The chemical problem at this site is that greasy and polar groups sit side by side. The target, a bacterial cupin domain-containing protein, presents a surface made mostly of loops, with a few strand positions, where aromatic rings and prolines are mixed with histidines and acidic side chains. A binder has to cover the nonpolar parts without burying polar groups that have no partner. The binder here is a nanobody (VHH), and residues are numbered sequentially along each chain, not by an antibody scheme. All the structures and every shift in binding described here come from computation, and none has been checked by experiment.

The target sequence is: MDVKLKHLESIPAYRGPHAIEGIRFRPAGSALGVSAWGMNVLEIDAGCTHYPEHDHAGDGQEEVYVVLRGSARLRVGDHETELVEGDLVRVGPDTVRKILPGDRGVTVLALGGTPGKVFESSLG

The starting nanobody is: QVQLQESGGGLVQPGGSLRLSCAASGTNVGGSVMGWYRQAPGKERELVASIIPFGITIYAESVEGRFTISRDNVKNTLYLQMNSLKPEDTAMYYCRDDIDDSWGQGTQVTVSS

Modelled complex:
């Protein structure tokens, strides 16, 4: 039976050359053996502004962020939107975004995939 | 299981260009930390270029400005564009999934007149 279960905190944070002070990047997709989409958990400490401002214009990836714990502000251009636990936000590939942690920091699940690739159930 | 297959190496004159490809399966290149490494005879394997899901890249000082790492998430393929090649770039080049600690078989790049 091909079933994999992981507790979030049991997934080791990335320690390679891209590790960022104040951020724990946990490669949840790799830990679960997911190959169909990108899936990672980001823990951003309060006061940390090191999470990169970025887009996905170069690879065409859309992303969804799910706030698992804490809070954050999502900055797009001159606009900031507060994100709290349970919020889900989709950001299109061409939109430059930055995530800033709230006063208690934030834990975010990030999902990335290619627009136009439709999940098809085997029953479907 | 992650499998990585490099291609695109060859013999090229100094000043020339090559593009390396790394076809991946069992992993999502857009969701992982991917890199190119190289090993010249008698030397340790060294990082050449690396890219993470946020699009941040790191280059070895010796290749910065000449090499460009990129990826195509639709083809699940990692690339290394190598321009202005020098004899010291001669090495076996390897694709790596840094999260899974998986390596390809390598592709030889030889820069010689």
């Amino acid at each position: 039976m091909d079933v994999k279960l992981k507790h979030l905190e049991s997934i080791p944070a990335y320690r390679g050359p891209h590790a960022i002070e104040g951020i724990r990047f946990r490669p949840a997709g790799s830990a679960l053996g997911v190959s169909a989409w990108g899936m990672n958990v980001l823990e951003i400490d309060a006061g940390c502004t090191h999470y990169p401002e970025h887009d996905h214009a170069g690879d065409g990836q859309e992303e969804v962020y799910v706030v698992l714990r804490g809070s954050a502000r999502l900055r797009v251009g001159d606009h900031e939107t507060e994100l709290v636990e349970g919020d889900l936000v989709r950001v299109g590939p061409d939109t430059v975004r930055k995530i800033l942690p709230g006063d208690r920091g934030v834990t975010v699940l990030a999902l990335g995939g290619t627009p136009g690739k439709v999940f098809e159930s085997s029953l479907g | 299981q992650v499998q990585l297959q490099e291609s695109g190496g060859g013999l090229v004159q100094p000043g020339g260009s090559l593009r390396l490809s790394c076809a991946a399966s069992g992993t999502n290149v857009g969701g992982s930390v991917m890199g190119w490494y190289r090993q010249a005879p008698g030397k340790e394997r060294e990082l050449v270029a690396s890219i993470i899901p946020f699009g941040i890249t790191i280059y070895a000082e010796s290749v910065e400005g000449r090499f460009t790492i990129s990826r195509d998430n639709v083809k699940n393929t990692l690339y290394l564009q190598m321009n202005s090649l020098k004899p010291e770039d001669t090495a076996m080049y390897y694709c790596r999934d840094d999260i899974d600690d998986s390596w390809g078989q390598g592709t030889q790049v030889t820069v010689s007149s």

In the starting model, the binder's CDR2 lies against target H18 and reaches the hydrophobic group of F25, L42, Y51 and P52. CDR1 meets target Y14, W37 and N40, while CDR3 covers target Y14, P27 and S30. Framework residues R71 and N73 engage target D59. Each design adds one mutation to the running best, which at first is this starting sequence.

The first design changes I to T at position 56, in CDR2, and predicted affinity is much higher. Binder I56 only rests against target P52. Threonine keeps that contact and adds a hydrogen bond to target H18, and elsewhere binder N73 gains a backbone-to-backbone hydrogen bond with target D59. The likely advantage is that threonine stays branched enough to touch the proline while offering a hydroxyl to the histidine. This becomes the running best.

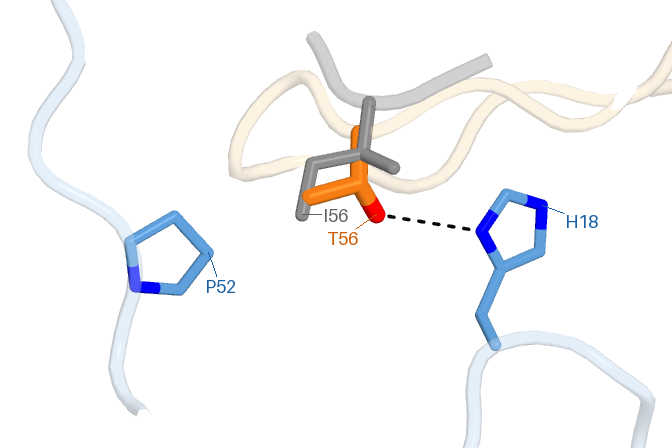
The mutation of I to T at position 56 beside target H18 and P52, with the old side chain in gray, the new one in orange and target residues in blue. Only one of the repeated predictions is pictured each time, with dashes for its possible hydrogen bonds; the description keeps to bonds found in a majority of the models.

With I to F at position 99, in CDR3, the nanobody is predicted to bind worse. Binder I99 touches target Y14, P27 and S30, and the ring keeps Y14 and P27 but trades S30 for F25. Elsewhere, binder F54 loses contact with target I20 and the N73 backbone bond disappears. An aromatic ring looks reasonable among these neighbours, so the local contacts do not explain the drop well. The running best keeps I99.

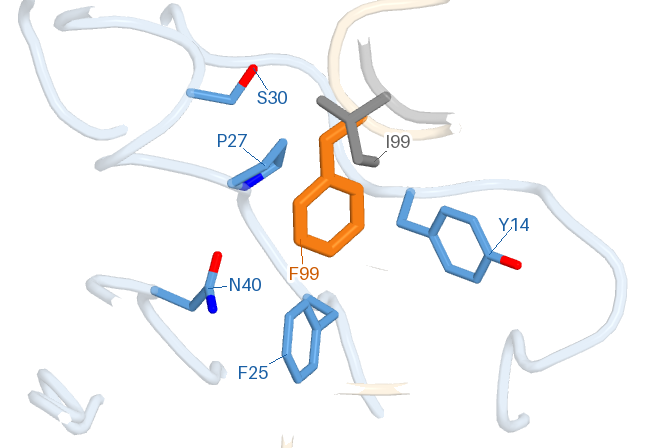
I to F at position 99, shown with target Y14, F25, P27, S30 and N40.

Changing I to F at position 52, in CDR2, makes predicted affinity fall sharply. Binder I52 sits against target H18, but with phenylalanine there the complex cannot be modelled reliably, so there are no new contacts to read. A rigid ring may simply be too large for the space beside the histidine. The mutation is dropped.

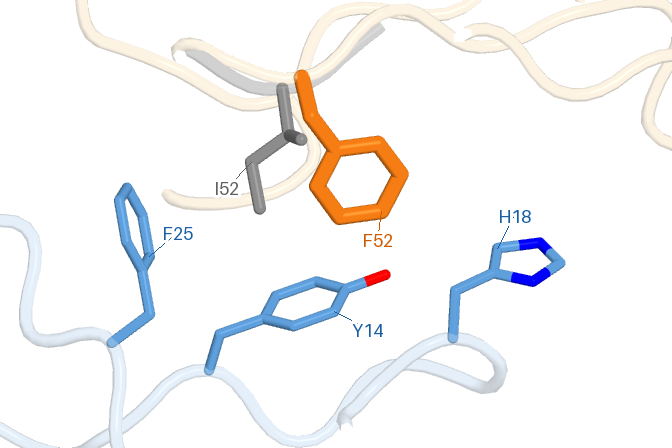
I to F at position 52, with target Y14, H18 and F25 drawn.

Next comes S to T at position 50, also in CDR2, and predicted affinity is lower. Both side chains touch target H18 and hydrogen bond to it, so the differences lie elsewhere. Binder D98 gains a hydrogen bond to target Y14, I99 shifts from target S30 to F25, I58 loses target P17, and the N73 backbone bond goes. The extra methyl group may nudge the neighbouring residues out of position. Serine stays.

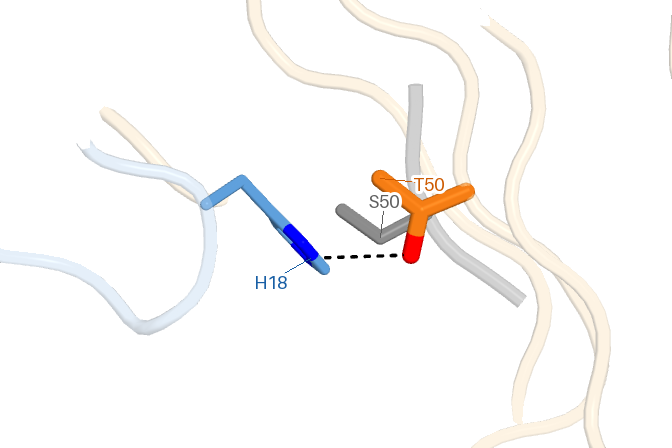
S to T at position 50, next to target H18.

The design with I to N at position 99 is predicted to bind far worse. Isoleucine supplies a nonpolar surface to target Y14, P27 and S30, whereas the asparagine version yields no trustworthy arrangement of the two proteins. A plausible reading is that an amide gives up hydrophobic contact with the tyrosine and proline and costs more to strip of water. It is not carried forward.

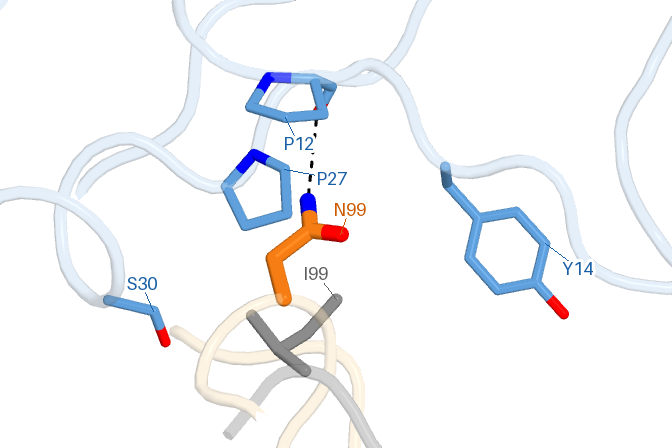
I to N at position 99, among target P12, Y14, P27 and S30.

In CDR1, G to V at position 31 lowers predicted affinity greatly. Binder G31 hydrogen bonds to target N40 through its backbone, and with valine the model no longer settles on a dependable complex. Glycine allows a close approach and backbone angles that are difficult for a branched residue, and either could matter here. G31 is retained.

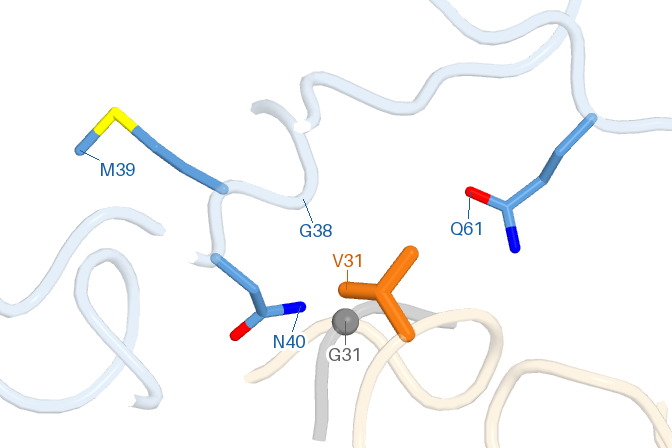
G to V at position 31, with target G38, M39, N40 and Q61.

Mutating I to T at position 52 leaves predicted affinity about the same. Threonine touches target H18 as isoleucine does, without forming a hydrogen bond to it. Binder F54 loses target I20 and R71 loses some close contact with target D59, at no evident net cost. This suggests that the position does not need all of isoleucine's hydrophobic bulk. The running best is unchanged.

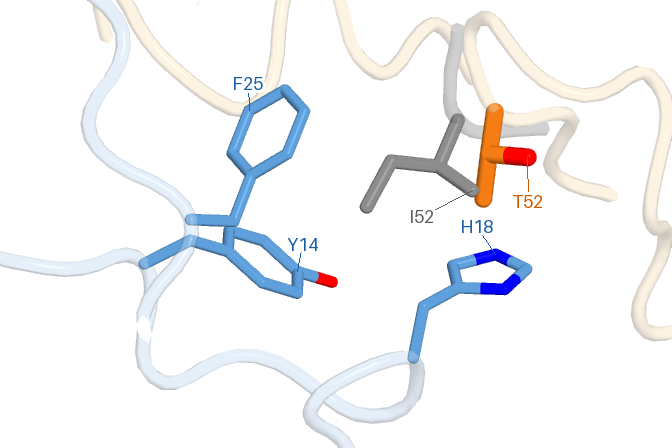
I to T at position 52, near target Y14, H18 and F25.

Predicted affinity falls with N to S at position 28, in CDR1. Binder N28 lies against target W37, while the shorter serine only grazes V34, S35, W37 and G38. The contact between binder F54 and target I20 and the N73 backbone bond are also lost. Serine probably has too little bulk to fill the space against this stretch of the target, and asparagine is kept.

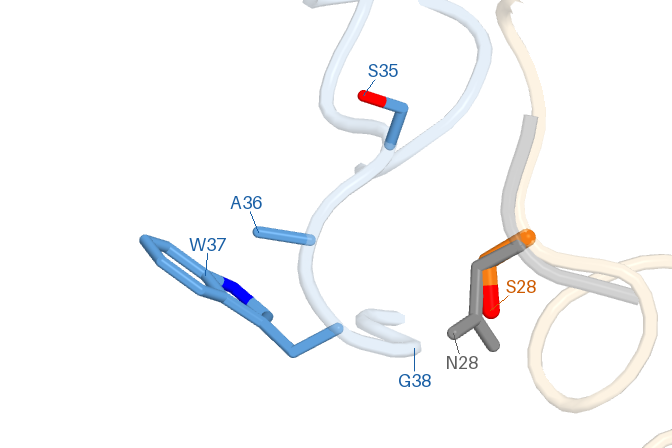
N to S at position 28, alongside target S35, A36, W37 and G38.

For T to Q at position 27, the neighbouring CDR1 residue, predicted affinity is lower. Binder T27 hardly reaches target S35, and the longer glutamine makes a new hydrogen bond to target S30. However, binder R71 loses its salt bridge and close contact with target D59, and N73 loses its backbone bond to the same residue. The new bond seems a poor trade for loosening the framework's hold on that aspartate, so T27 remains.

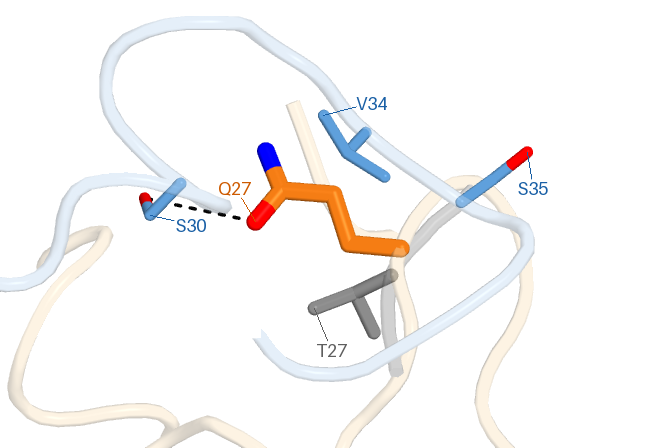
T to Q at position 27, with target S30, V34 and S35.

With I to N at position 52, predicted affinity rises. Asparagine preserves isoleucine's contact with target H18 and adds a hydrogen bond to it. The two residues are similar in size, so the amide apparently fits the same space while reaching a partner that threonine's hydroxyl does not. The gain comes even though binder F54 loses target I20, I99 loses target S30 and the N73 backbone bond disappears, which cautions against blaming earlier drops on those contacts alone. The running best now carries T56 and N52.

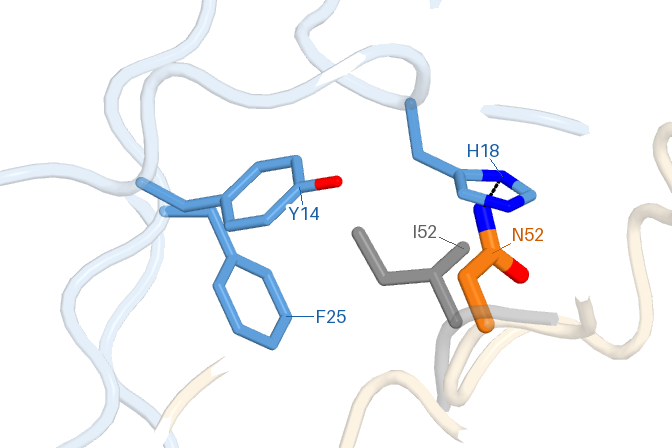
I to N at position 52, shown with target Y14, H18 and F25.

A design with V to W at position 33, in CDR1, is predicted to bind worse. Binder V33 touches target Y14 and H18, and tryptophan extends this to F25, P27 and N40. Binder N28 and I99 gain contacts too, but P53 loses target F25 and F54 loses target L42. The large indole may be taking its place at the expense of CDR2, so that a wider footprint gives a poorer fit. Valine stays.

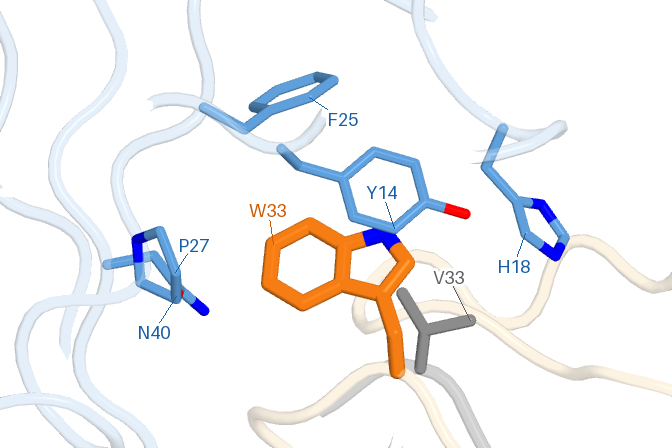
V to W at position 33, surrounded by target Y14, H18, F25, P27 and N40.

Replacing I with M at position 58, in CDR2, makes no real difference to predicted affinity. Both residues lie against target P17 and H18, and nothing else in the interface changes. The spot seems content with either a branched or a flexible nonpolar side chain of this size. The running best keeps I58.

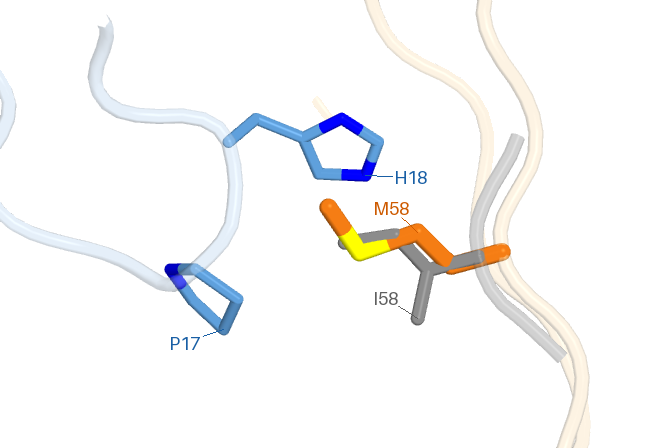
I to M at position 58, against target P17 and H18.

The mutation of S to G at position 50 gives lower predicted affinity. Serine's hydrogen bond to target H18 vanishes with its hydroxyl, and glycine is left only brushing the histidine. A new contact between binder I99 and target Y14 does not compensate. Taken with the threonine result, this suggests a position that needs a hydroxyl but has little room for more, and S50 is kept.

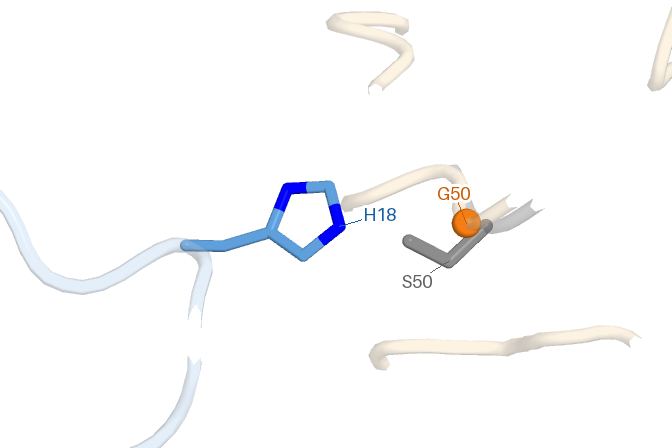
S to G at position 50, beside target H18.

Going from N to Q at position 52 causes a steep fall in predicted affinity. Glutamine still touches target H18 but no longer hydrogen bonds to it. Binder N28 also loses contact with target G38, while G30 gains a backbone hydrogen bond to target Q61, N73 bonds to D59 and I99 reaches Y14. The extra methylene probably carries the amide past its partner and crowds the site, consistent with the result for phenylalanine. N52 stays.

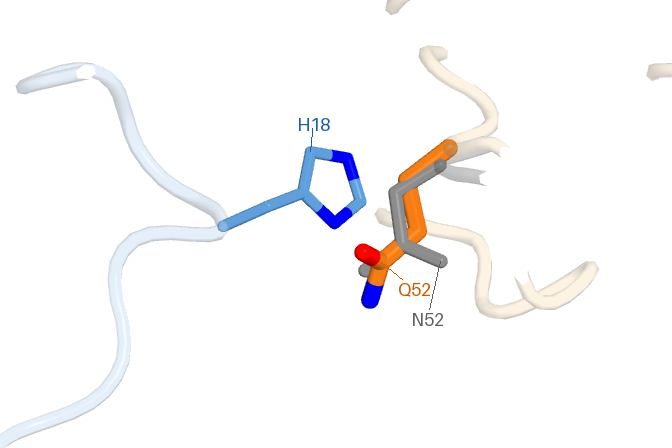
N to Q at position 52, with target H18.

When the mutation is N to V at position 28, predicted affinity holds about level. In the running best, binder N28 touches target W37 and G38 and hydrogen bonds to the G38 backbone. Valine cannot make that bond, but it keeps both contacts and adds target S35. Alongside the serine result, this implies that filling the space matters more here than polarity. Asparagine remains in place.

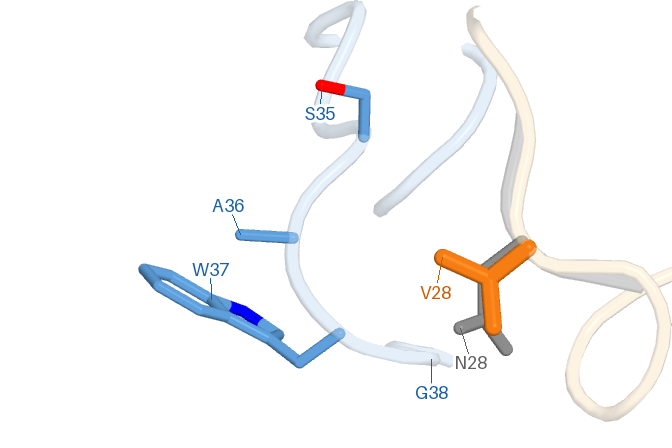
N to V at position 28, along target S35, A36, W37 and G38.

In CDR3, D to I at position 100 leaves predicted affinity essentially unchanged. Aspartate and isoleucine both only skim target S30, although binder I99 picks up contacts with target Y14 and S30 in the new model. Such indifference to swapping a charge for a hydrocarbon fits a position at the rim of the interface. The mutation is not kept.

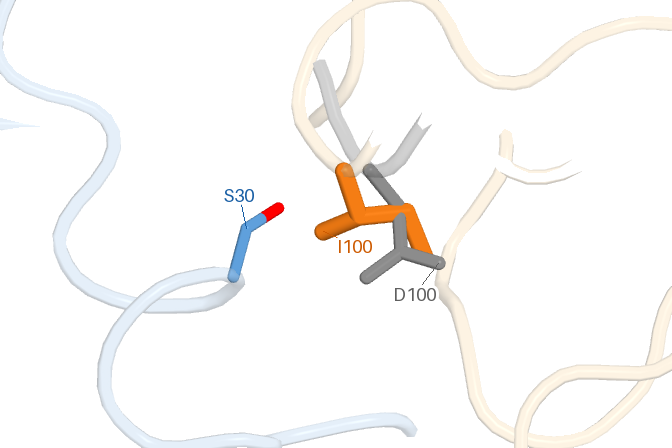
D to I at position 100, near target S30.

The change of I to F at position 99, now made with N52 present, is predicted to bind better. In this running best, binder I99 touches only target P27, whereas phenylalanine spans Y14, F25 and P27, with no contacts lost elsewhere. The same mutation was unfavourable earlier, and the two backgrounds differ only at position 52. The ring meets the same partners both times, so the likely difference is that it now replaces an isoleucine that is doing less. It joins the running best.

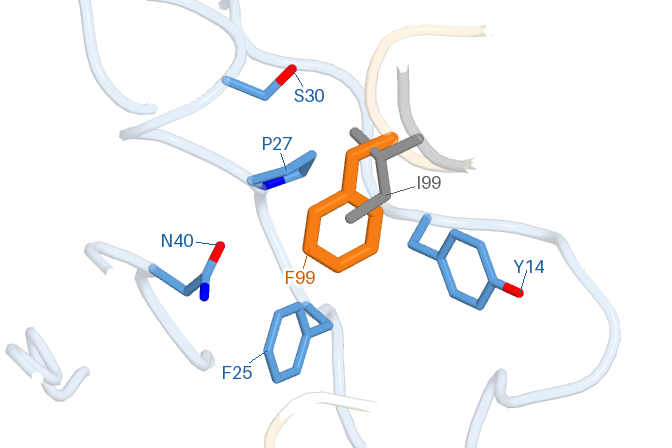
I to F at position 99, with target Y14, F25, P27, S30 and N40 drawn.

The best design overall combines I to T at position 56, I to N at position 52 and I to F at position 99. Its predicted affinity is far higher than that of the starting nanobody, though the modelled interface is only moderately certain.

Its sequence is: QVQLQESGGGLVQPGGSLRLSCAASGTNVGGSVMGWYRQAPGKERELVASINPFGTTIYAESVEGRFTISRDNVKNTLYLQMNSLKPEDTAMYYCRDDFDDSWGQGTQVTVSS

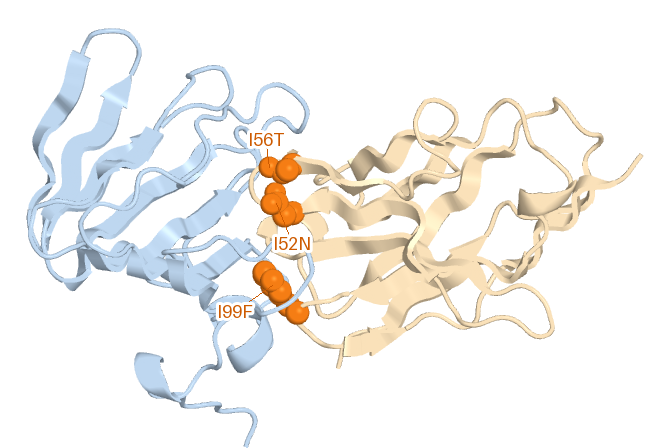
The whole final complex, with the target in pale blue, the binder in pale orange and the side chains that differ from the start as orange spheres.

For this target, the predictions favor compact polar side chains around H18. Binder positions 50 and 52 do best with serine and asparagine, both hydrogen bonding to that histidine. Threonine is favored over isoleucine at 56, although its own bond to H18 does not feature in the final model. Position 58 takes a medium nonpolar residue against target P17 and H18.

The hydrophobic part of the interface rests on binder P53 against target F25, on F54 against F25, L42, Y51, P52 and H54, and on position 99 against Y14, F25 and P27. Position 99 needs a nonpolar side chain, with phenylalanine favored only in the design that has N52. The predictions also support keeping G31 at target N40, a modest residue such as valine at 33, and asparagine or valine at 28. Binder R71 forms a salt bridge with target D59 and D98 hydrogen bonds to target Y14, but neither these residues nor P53 and F54 were varied.

The changes to avoid are larger side chains at 31, 33, 50 and 52, glycine at 50, serine at 28, asparagine at 99 and glutamine at 27. In these models, the target favors side chains of the right size and reach over those that merely add contacts.